# Editing a minibinder against a GAF domain-containing protein

The binder covers a patch of helix, strand and loop on a GAF domain-containing protein, where exposed hydrophobic side chains lie among charged ones. Every structure and binding effect here comes from a computer model's assessment of the interface, and none is measured.

Target sequence, possibly one domain of the protein: MFAAKTIDSSDKAAFYRDLVAQLKALLEGERDSIANAANTSALIFQMVPDLNWAGFYFLASDEELVLGPFQGKPACVRIAVGKGVCGTAVDLDMSMLVKDVHDFPGHIACDADSRSELVVLLRDNDGVFGVLDLDSPTPGRFDKEDQAGIEKLAAIYVAASSFED

Starting minibinder, 85 residues: NPNFGFAPEFMRFAANLKARFKEFRKELKKEGLGNLSADQQIKRFLKEFFQKYGDSFTPEQFEFYIMAYYLIFDNPAFRAWFLAQ

Backbone model:
């Protein structure tokens, strides 16, 4: 039985180093991509302070993301590539670090309580196939250290999982 | 010069971005890539611009970069201005 340990969030480098270790242990020996996405979302939502949503979207086609496992309130089921923060991340092939979603045109308001957002890419040898998305009700919640930490967690999820469907 | 009703600080950022895009297009032509579509050129430019300068962006500059992205693709007048010589 996995039991997540409290981490001191005041030192973000140490926080994400410990969270990376916990995710590796949590996903060890499991290859199912849906189970791993569910547990990755749950660990992030439990351990990262001040989130109102954490979850996955996967490319169903070159033009559309579809909702994967997540924690939080019900969300948009489908997001067009190039639209919203998640769709822009895929279109520009870059992580997105948005201080206040109310200040960006084209934002898709899936949850009116969300104020800041961090999106990182899921990437394998064939390219980008999805995103890991975190929302906070606090403007400016995420910084470059959060981005780097979440990018490492996404890479662990991808490395642990088989996507042979 | 049109300001599209936006703050002068944003329009200064956007004008700088436009000038750098003009230089980027010259480099694409030298590399034999002058036949890419406008969308392909813009997306390639924006990725490379962020890779080179993004770590030095203030939070305001990052917001301006994303606003410019949306305007270039969703505002025909802004796009025409951005692509103009």
């Amino acid at each position: 039985m996995f039991a997540a340990k409290t981490i001191d969030s005041s030192d973000k480098a140490a926080f994400y180093r410990d969270l990376v270790a916990q995710l590796k242990a949590l996903l060890e020996g499991e290859r199912d991509s849906i189970a791993n996405a569910a547990n990755t979302s749950a660990l992030i939502f439990q351990m990262v302070p001040d989130l109102n949503w954490a979850g996955f979207y996967f490319l169903a086609s070159d033009e559309e993301l579809v909702l994967g496992p997540f924690q939080g309130k019900p969300a948009c089921v489908r997001i067009a590539v190039g639209k919203g923060v998640c769709g822009t991340a895929v279109d520009l092939d870059m992580s997105m670090l948005v201080k206040d979603v109310h200040d960006f045109p084209g934002h898709i308001a899936c949850d009116a309580d969300s104020r800041s957002e961090l999106v990182v890419l899921l990437r394998d040898n064939d390219g980008v196939f999805g995103v890991l998305d975190l929302d906070s009700p606090t403007p400016g919640r995420f910084d470059k250290e959060d981005q780097a930490g979440i990018e490492k967690l996404a890479a662990i999820y991808v490395a642990a999982s088989s996507f042979e469907d | 010069n049109p300001n599209f009703g936006f703050a002068p600080e944003f329009m200064r950022f956007a004008a700088n971005l436009k000038a750098r895009f003009k230089e980027f297009r010259k480099e694409l032509k030298k590399e034999g890539l002058g036949n890419l579509s406008a969308d392909q050129q813009i997306k390639r430019f924006l990725k490379e611009f962020f890779q080179k300068y993004g770590d030095s962006f203030t939070p305001e500059q990052f917001e301006f970069y994303i606003m410019a992205y949306y305007l270039i693709f969703d505002n025909p007048a802004f796009r025409a201005w951005f692509l103009a010589q």

The binder meets the target through its second and third helices. Each trial edits the working design, meaning the best one so far, and is compared with it.

## Trial 1: E63K

E63K ranks lower than the starting design. In helix 3, binder E63 rests against target F104, close to the like charge of target D103. Lysine looks like a natural fix, but the variant has no reliable pose, so contacts cannot explain the result.

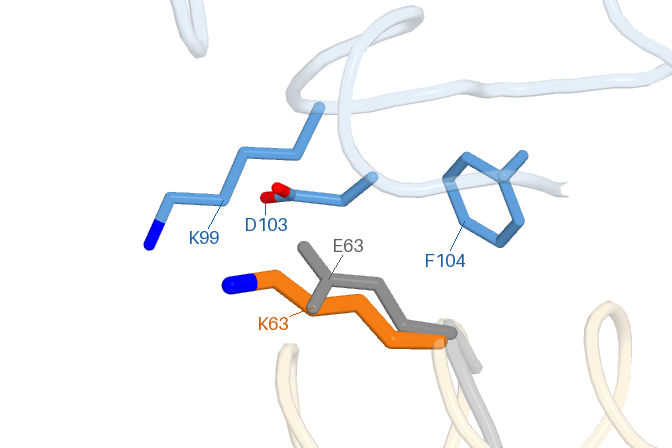
E63K laid onto the earlier pose, with the old side chain gray, the new one orange, and target K99, D103 and F104 blue. The close-ups each come from a single predicted structure, whose polar contacts are dashed; the description keeps to bonds found in a majority of the models.

## Trial 2: K47N

K47N is predicted to destabilize the complex. Binder K47, in helix 2, touches target L92 and forms a salt bridge with target D93. The variant's placement is uncertain, but a short, neutral asparagine cannot keep that charge pair, which is the likely cost.

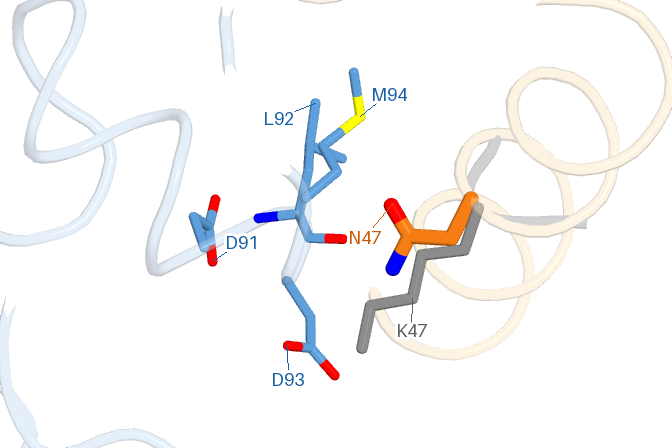
K47N overlaid on the earlier pose, beside target D91, L92, D93 and M94.

## Trial 3: Y69N

Y69N gives a predicted loss. The helix 3 tyrosine lies against target T88 and L92 and hydrogen-bonds to D91. No dependable pose emerges with asparagine, which is probably too small to do both jobs.

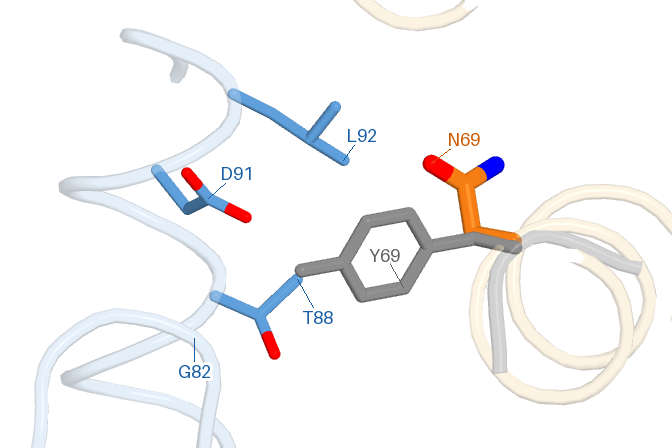
Y69N on the earlier pose, with target G82, T88, D91 and L92.

## Trial 4: E63R

E63R brings a large predicted gain and enters the working design. Arginine gives up the contact with target F104 and lies against D103, turning a repulsion into a salt bridge. Elsewhere, binder K43 reaches target L92, and binder K47 gains contact with target M94 and a hydrogen bond to the D93 backbone. Binder I66 loses target M96.

Since lysine ranks lower than glutamate here, charge alone is not the explanation. Arginine's longer reach and flat guanidinium group may be what suit D103.

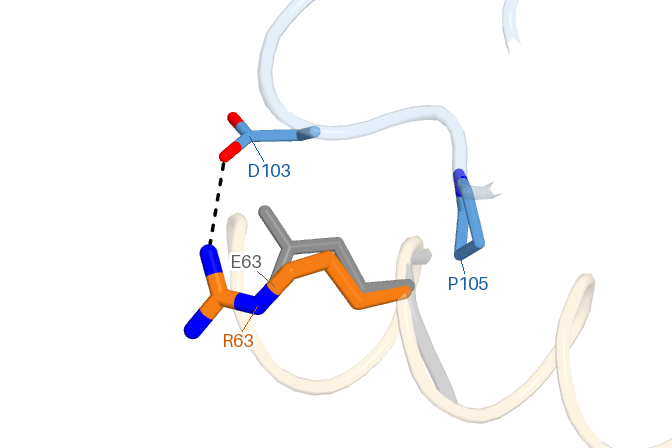
E63R with the old binder laid onto the new pose, near target D103 and P105.

## Trial 5: F50R

With F50R, the design ranks far lower. Binder F50, in helix 2, covers target M94, a favorable pairing of aromatic ring and methionine. The variant cannot be placed with confidence, plausibly because a charge fits poorly on this hydrophobic spot.

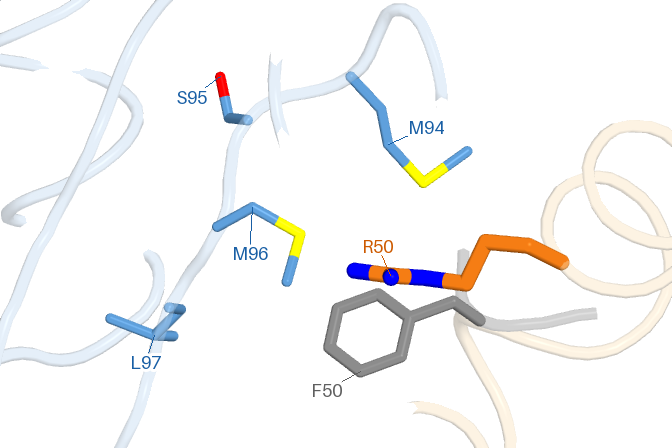
F50R beside target M94, S95, M96 and L97.

## Trial 6: K43H

K43H is predicted to destabilize the complex strongly. The helix 2 lysine touches target D91 and L92 and forms a salt bridge with D91. Histidine still touches D91 and hydrogen-bonds to it, but it is shorter and mostly neutral. Losing the bridge and the L92 contact apparently outweighs the relief of a repulsion between binder K47 and target R123.

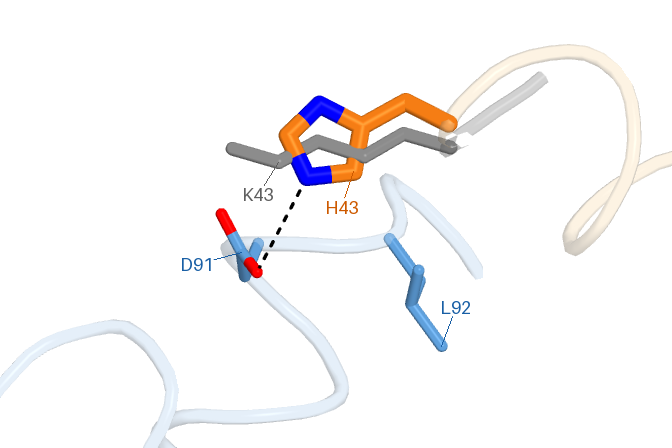
K43H with target D91 and L92.

## Trial 7: R63N

A large predicted loss follows from R63N. Asparagine trades the salt bridge with target D103 for contact with target P105. Binder Y70 also gains contact with P105, and binder K47 no longer sits close to target R123. Neither seems to compensate for the arginine's hold on D103.

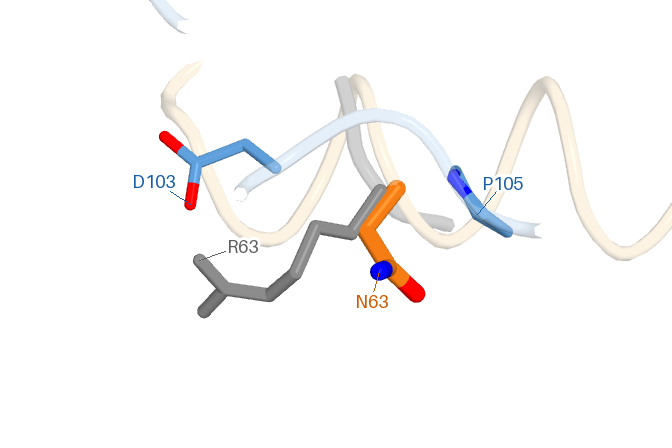
R63N near target D103 and P105.

## Trial 8: K47N

K47N, now on the design carrying R63, ranks far lower. Here the lysine binds both the side chain and backbone of target D93 and touches M94. The variant again lacks a trustworthy pose, suggesting that these contacts are worth more than the repulsion from nearby target R123 costs.

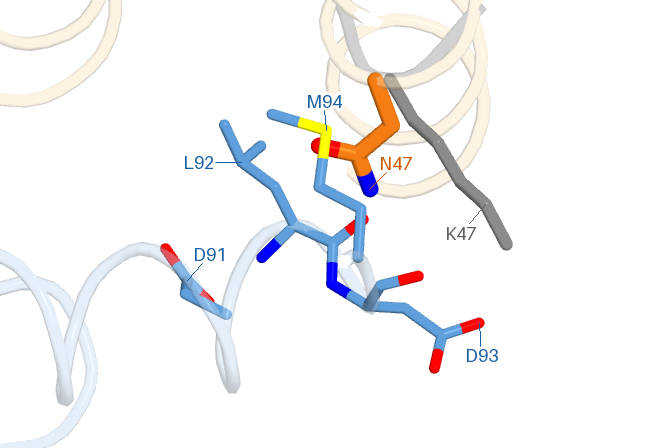
K47N superimposed on the earlier pose, with target D91, L92, D93 and M94.

## Trial 9: K47R

K47R is predicted to stabilize the complex and is carried forward. Arginine keeps the salt bridge with target D93 and the contact with M94, though not the backbone hydrogen bond to D93. Its charge is no longer close to target R123, so it may keep the attraction with less repulsion.

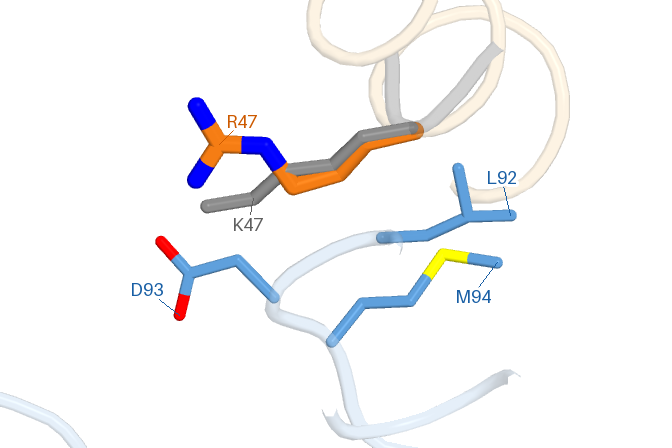
K47R beside target L92, D93 and M94.

## Trial 10: D55E

D55E produces a large predicted loss. Binder D55, in helix 2, forms a salt bridge with target K144, whereas glutamate merely rests against it. One extra methylene probably puts the carboxylate out of position. Binder Y70 also loses a hydrogen bond to the backbone of target P105, while binder Y65 gains contact with target M94.

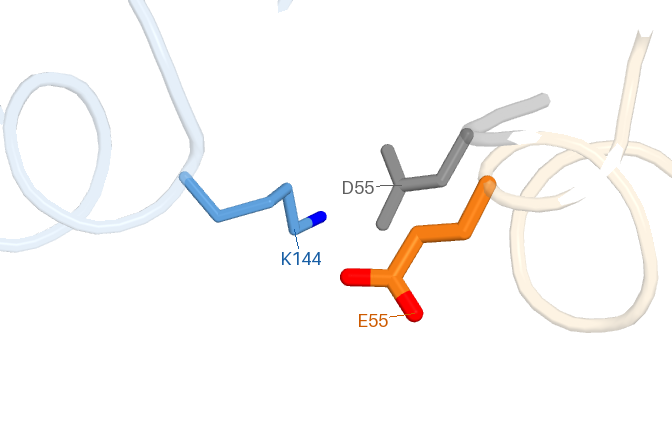
D55E next to target K144.

## Trial 11: K43R

K43R ranks lower than the working design. Like lysine, arginine touches target D91 and L92 and forms the salt bridge with D91, so the contacts do not account for the difference.

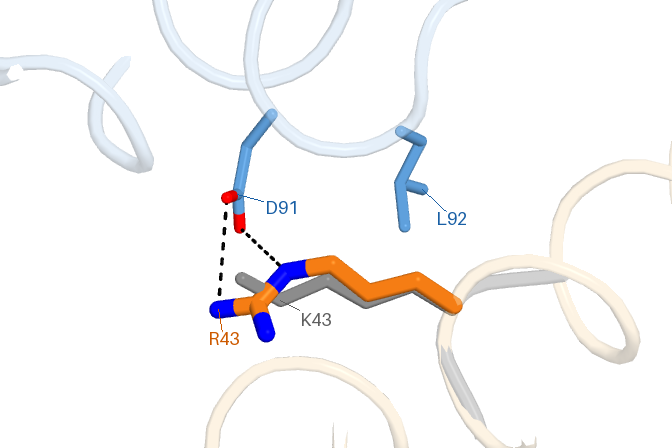
K43R with target D91 and L92.

## Trial 12: Y70Q

Y70Q yields a predicted gain and joins the working design. Both residues at this helix 3 position hydrogen-bond to the backbone of target P105, and binder F62 now also reaches target M96. The slimmer, more flexible glutamine may let the helix settle better while preserving the bond.

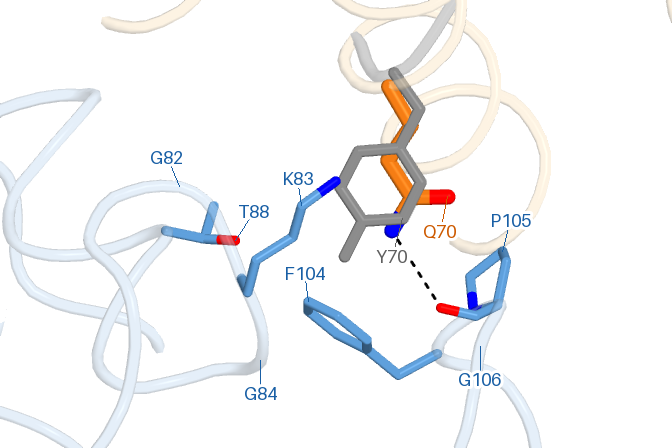
Y70Q among target G82, K83, G84, T88, F104, P105 and G106.

## Trial 13: P59I

P59I is predicted to destabilize the complex greatly. Binder P59 only grazes target D103, and the variant's pose is unreliable, so contacts say little. Proline often favors the start of a helix, and its role here may be to shape helix 3.

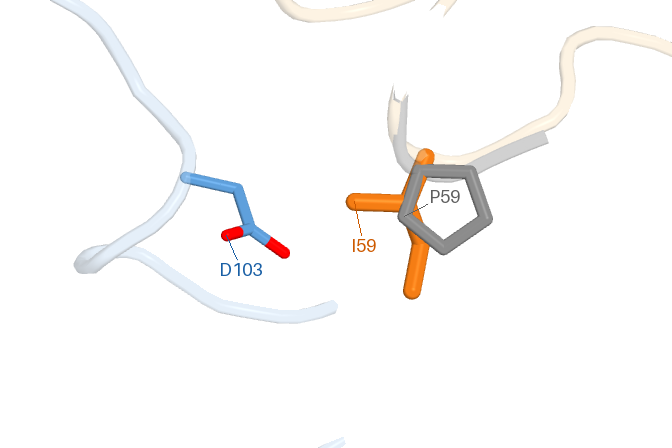
P59I near target D103.

## Trial 14: Y69K

The Y69K variant ranks far lower. Lysine replaces the hydrogen bond to target D91 with a salt bridge and still touches L92, but loses T88. Binder F62 also loses target M96. Together with Y69N, this suggests that the broad ring matters, and that a charge pair is no substitute for it.

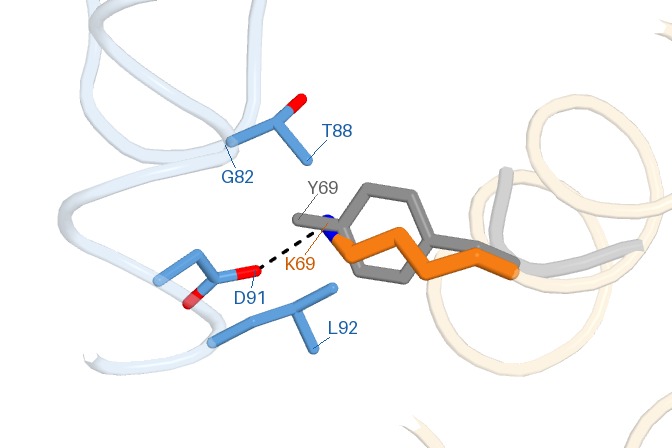
Y69K with target G82, T88, D91 and L92.

## Trial 15: F50Y

F50Y leaves the ranking essentially unchanged, and the working design keeps phenylalanine. Either ring covers target M94, and the added hydroxyl appears to contribute little.

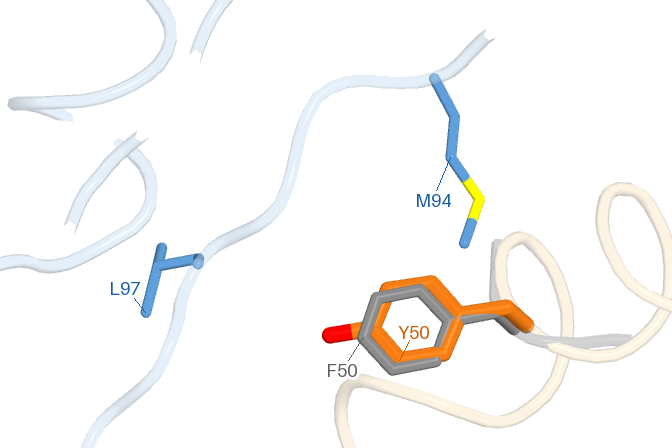
F50Y beside target M94 and L97.

## Trial 16: F62Y

F62Y comes out as a predicted loss. In helix 3, binder F62 sits against target M96, V98, D103 and F104, and tyrosine keeps all but M96. The loss comes despite new contacts from binder F50 to target L92 and binder Q70 to target P105, plus a backbone hydrogen bond between binder D55 and target K99. The hydroxyl may be awkward in this largely hydrophobic site.

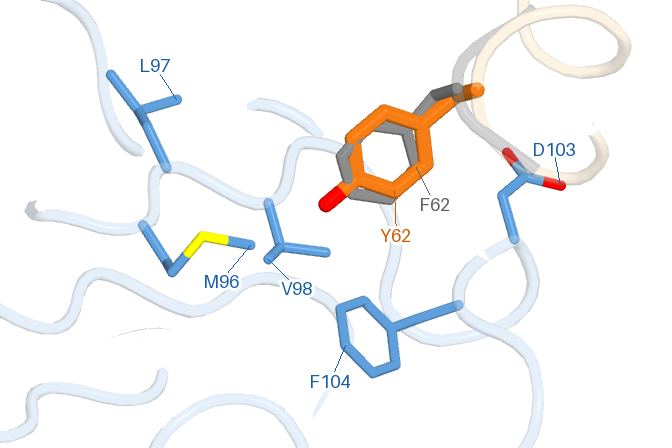
F62Y among target M96, L97, V98, D103 and F104.

## The final design: K47R+E63R+Y70Q

The best design overall is that of trial 12, carrying K47R+E63R+Y70Q. It ranks far higher than the start, and its interface is predicted with confidence.

Final sequence: NPNFGFAPEFMRFAANLKARFKEFRKELKKEGLGNLSADQQIKRFLREFFQKYGDSFTPEQFRFYIMAYQLIFDNPAFRAWFLAQ

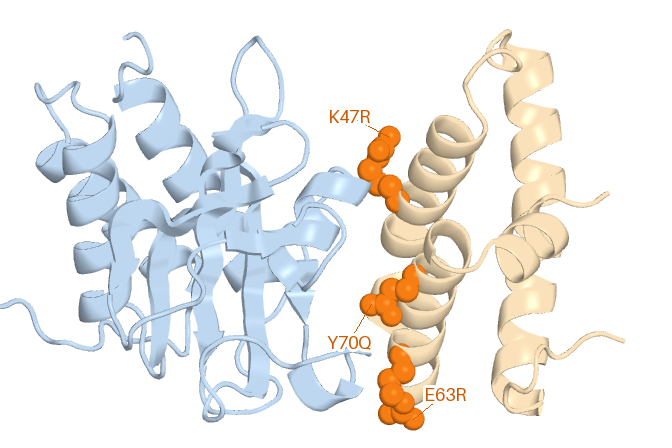
The whole final complex, with the target pale blue, the binder pale orange and the side chains changed by K47R+E63R+Y70Q as orange spheres.

## What this target wants from a binder

The predictions favor matched charges around a hydrophobic center. Target D91, D93 and D103 pair with binder K43, R47 and R63, respectively, while target K144 and K83 pair with binder D55 and D74, the latter untested. Shape counts along with charge: arginine is preferred at binder positions 47 and 63, lysine at 43, and aspartate over glutamate at 55.

In the center, the predictions favor phenylalanine or tyrosine at binder position 50 over target M94, phenylalanine at 62 against target M96, V98 and F104, and tyrosine at 69 across target T88, D91 and L92. Binder L46 and I66 add hydrophobic contact but are not varied. At binder position 70, glutamine is favored over tyrosine for the hydrogen bond to the target backbone.

The changes to avoid, by these predictions, are short neutral residues in place of salt bridge partners, replacing the rings at binder positions 50 or 69 with nonaromatic polar side chains, a hydroxyl on binder F62, and isoleucine in place of binder P59.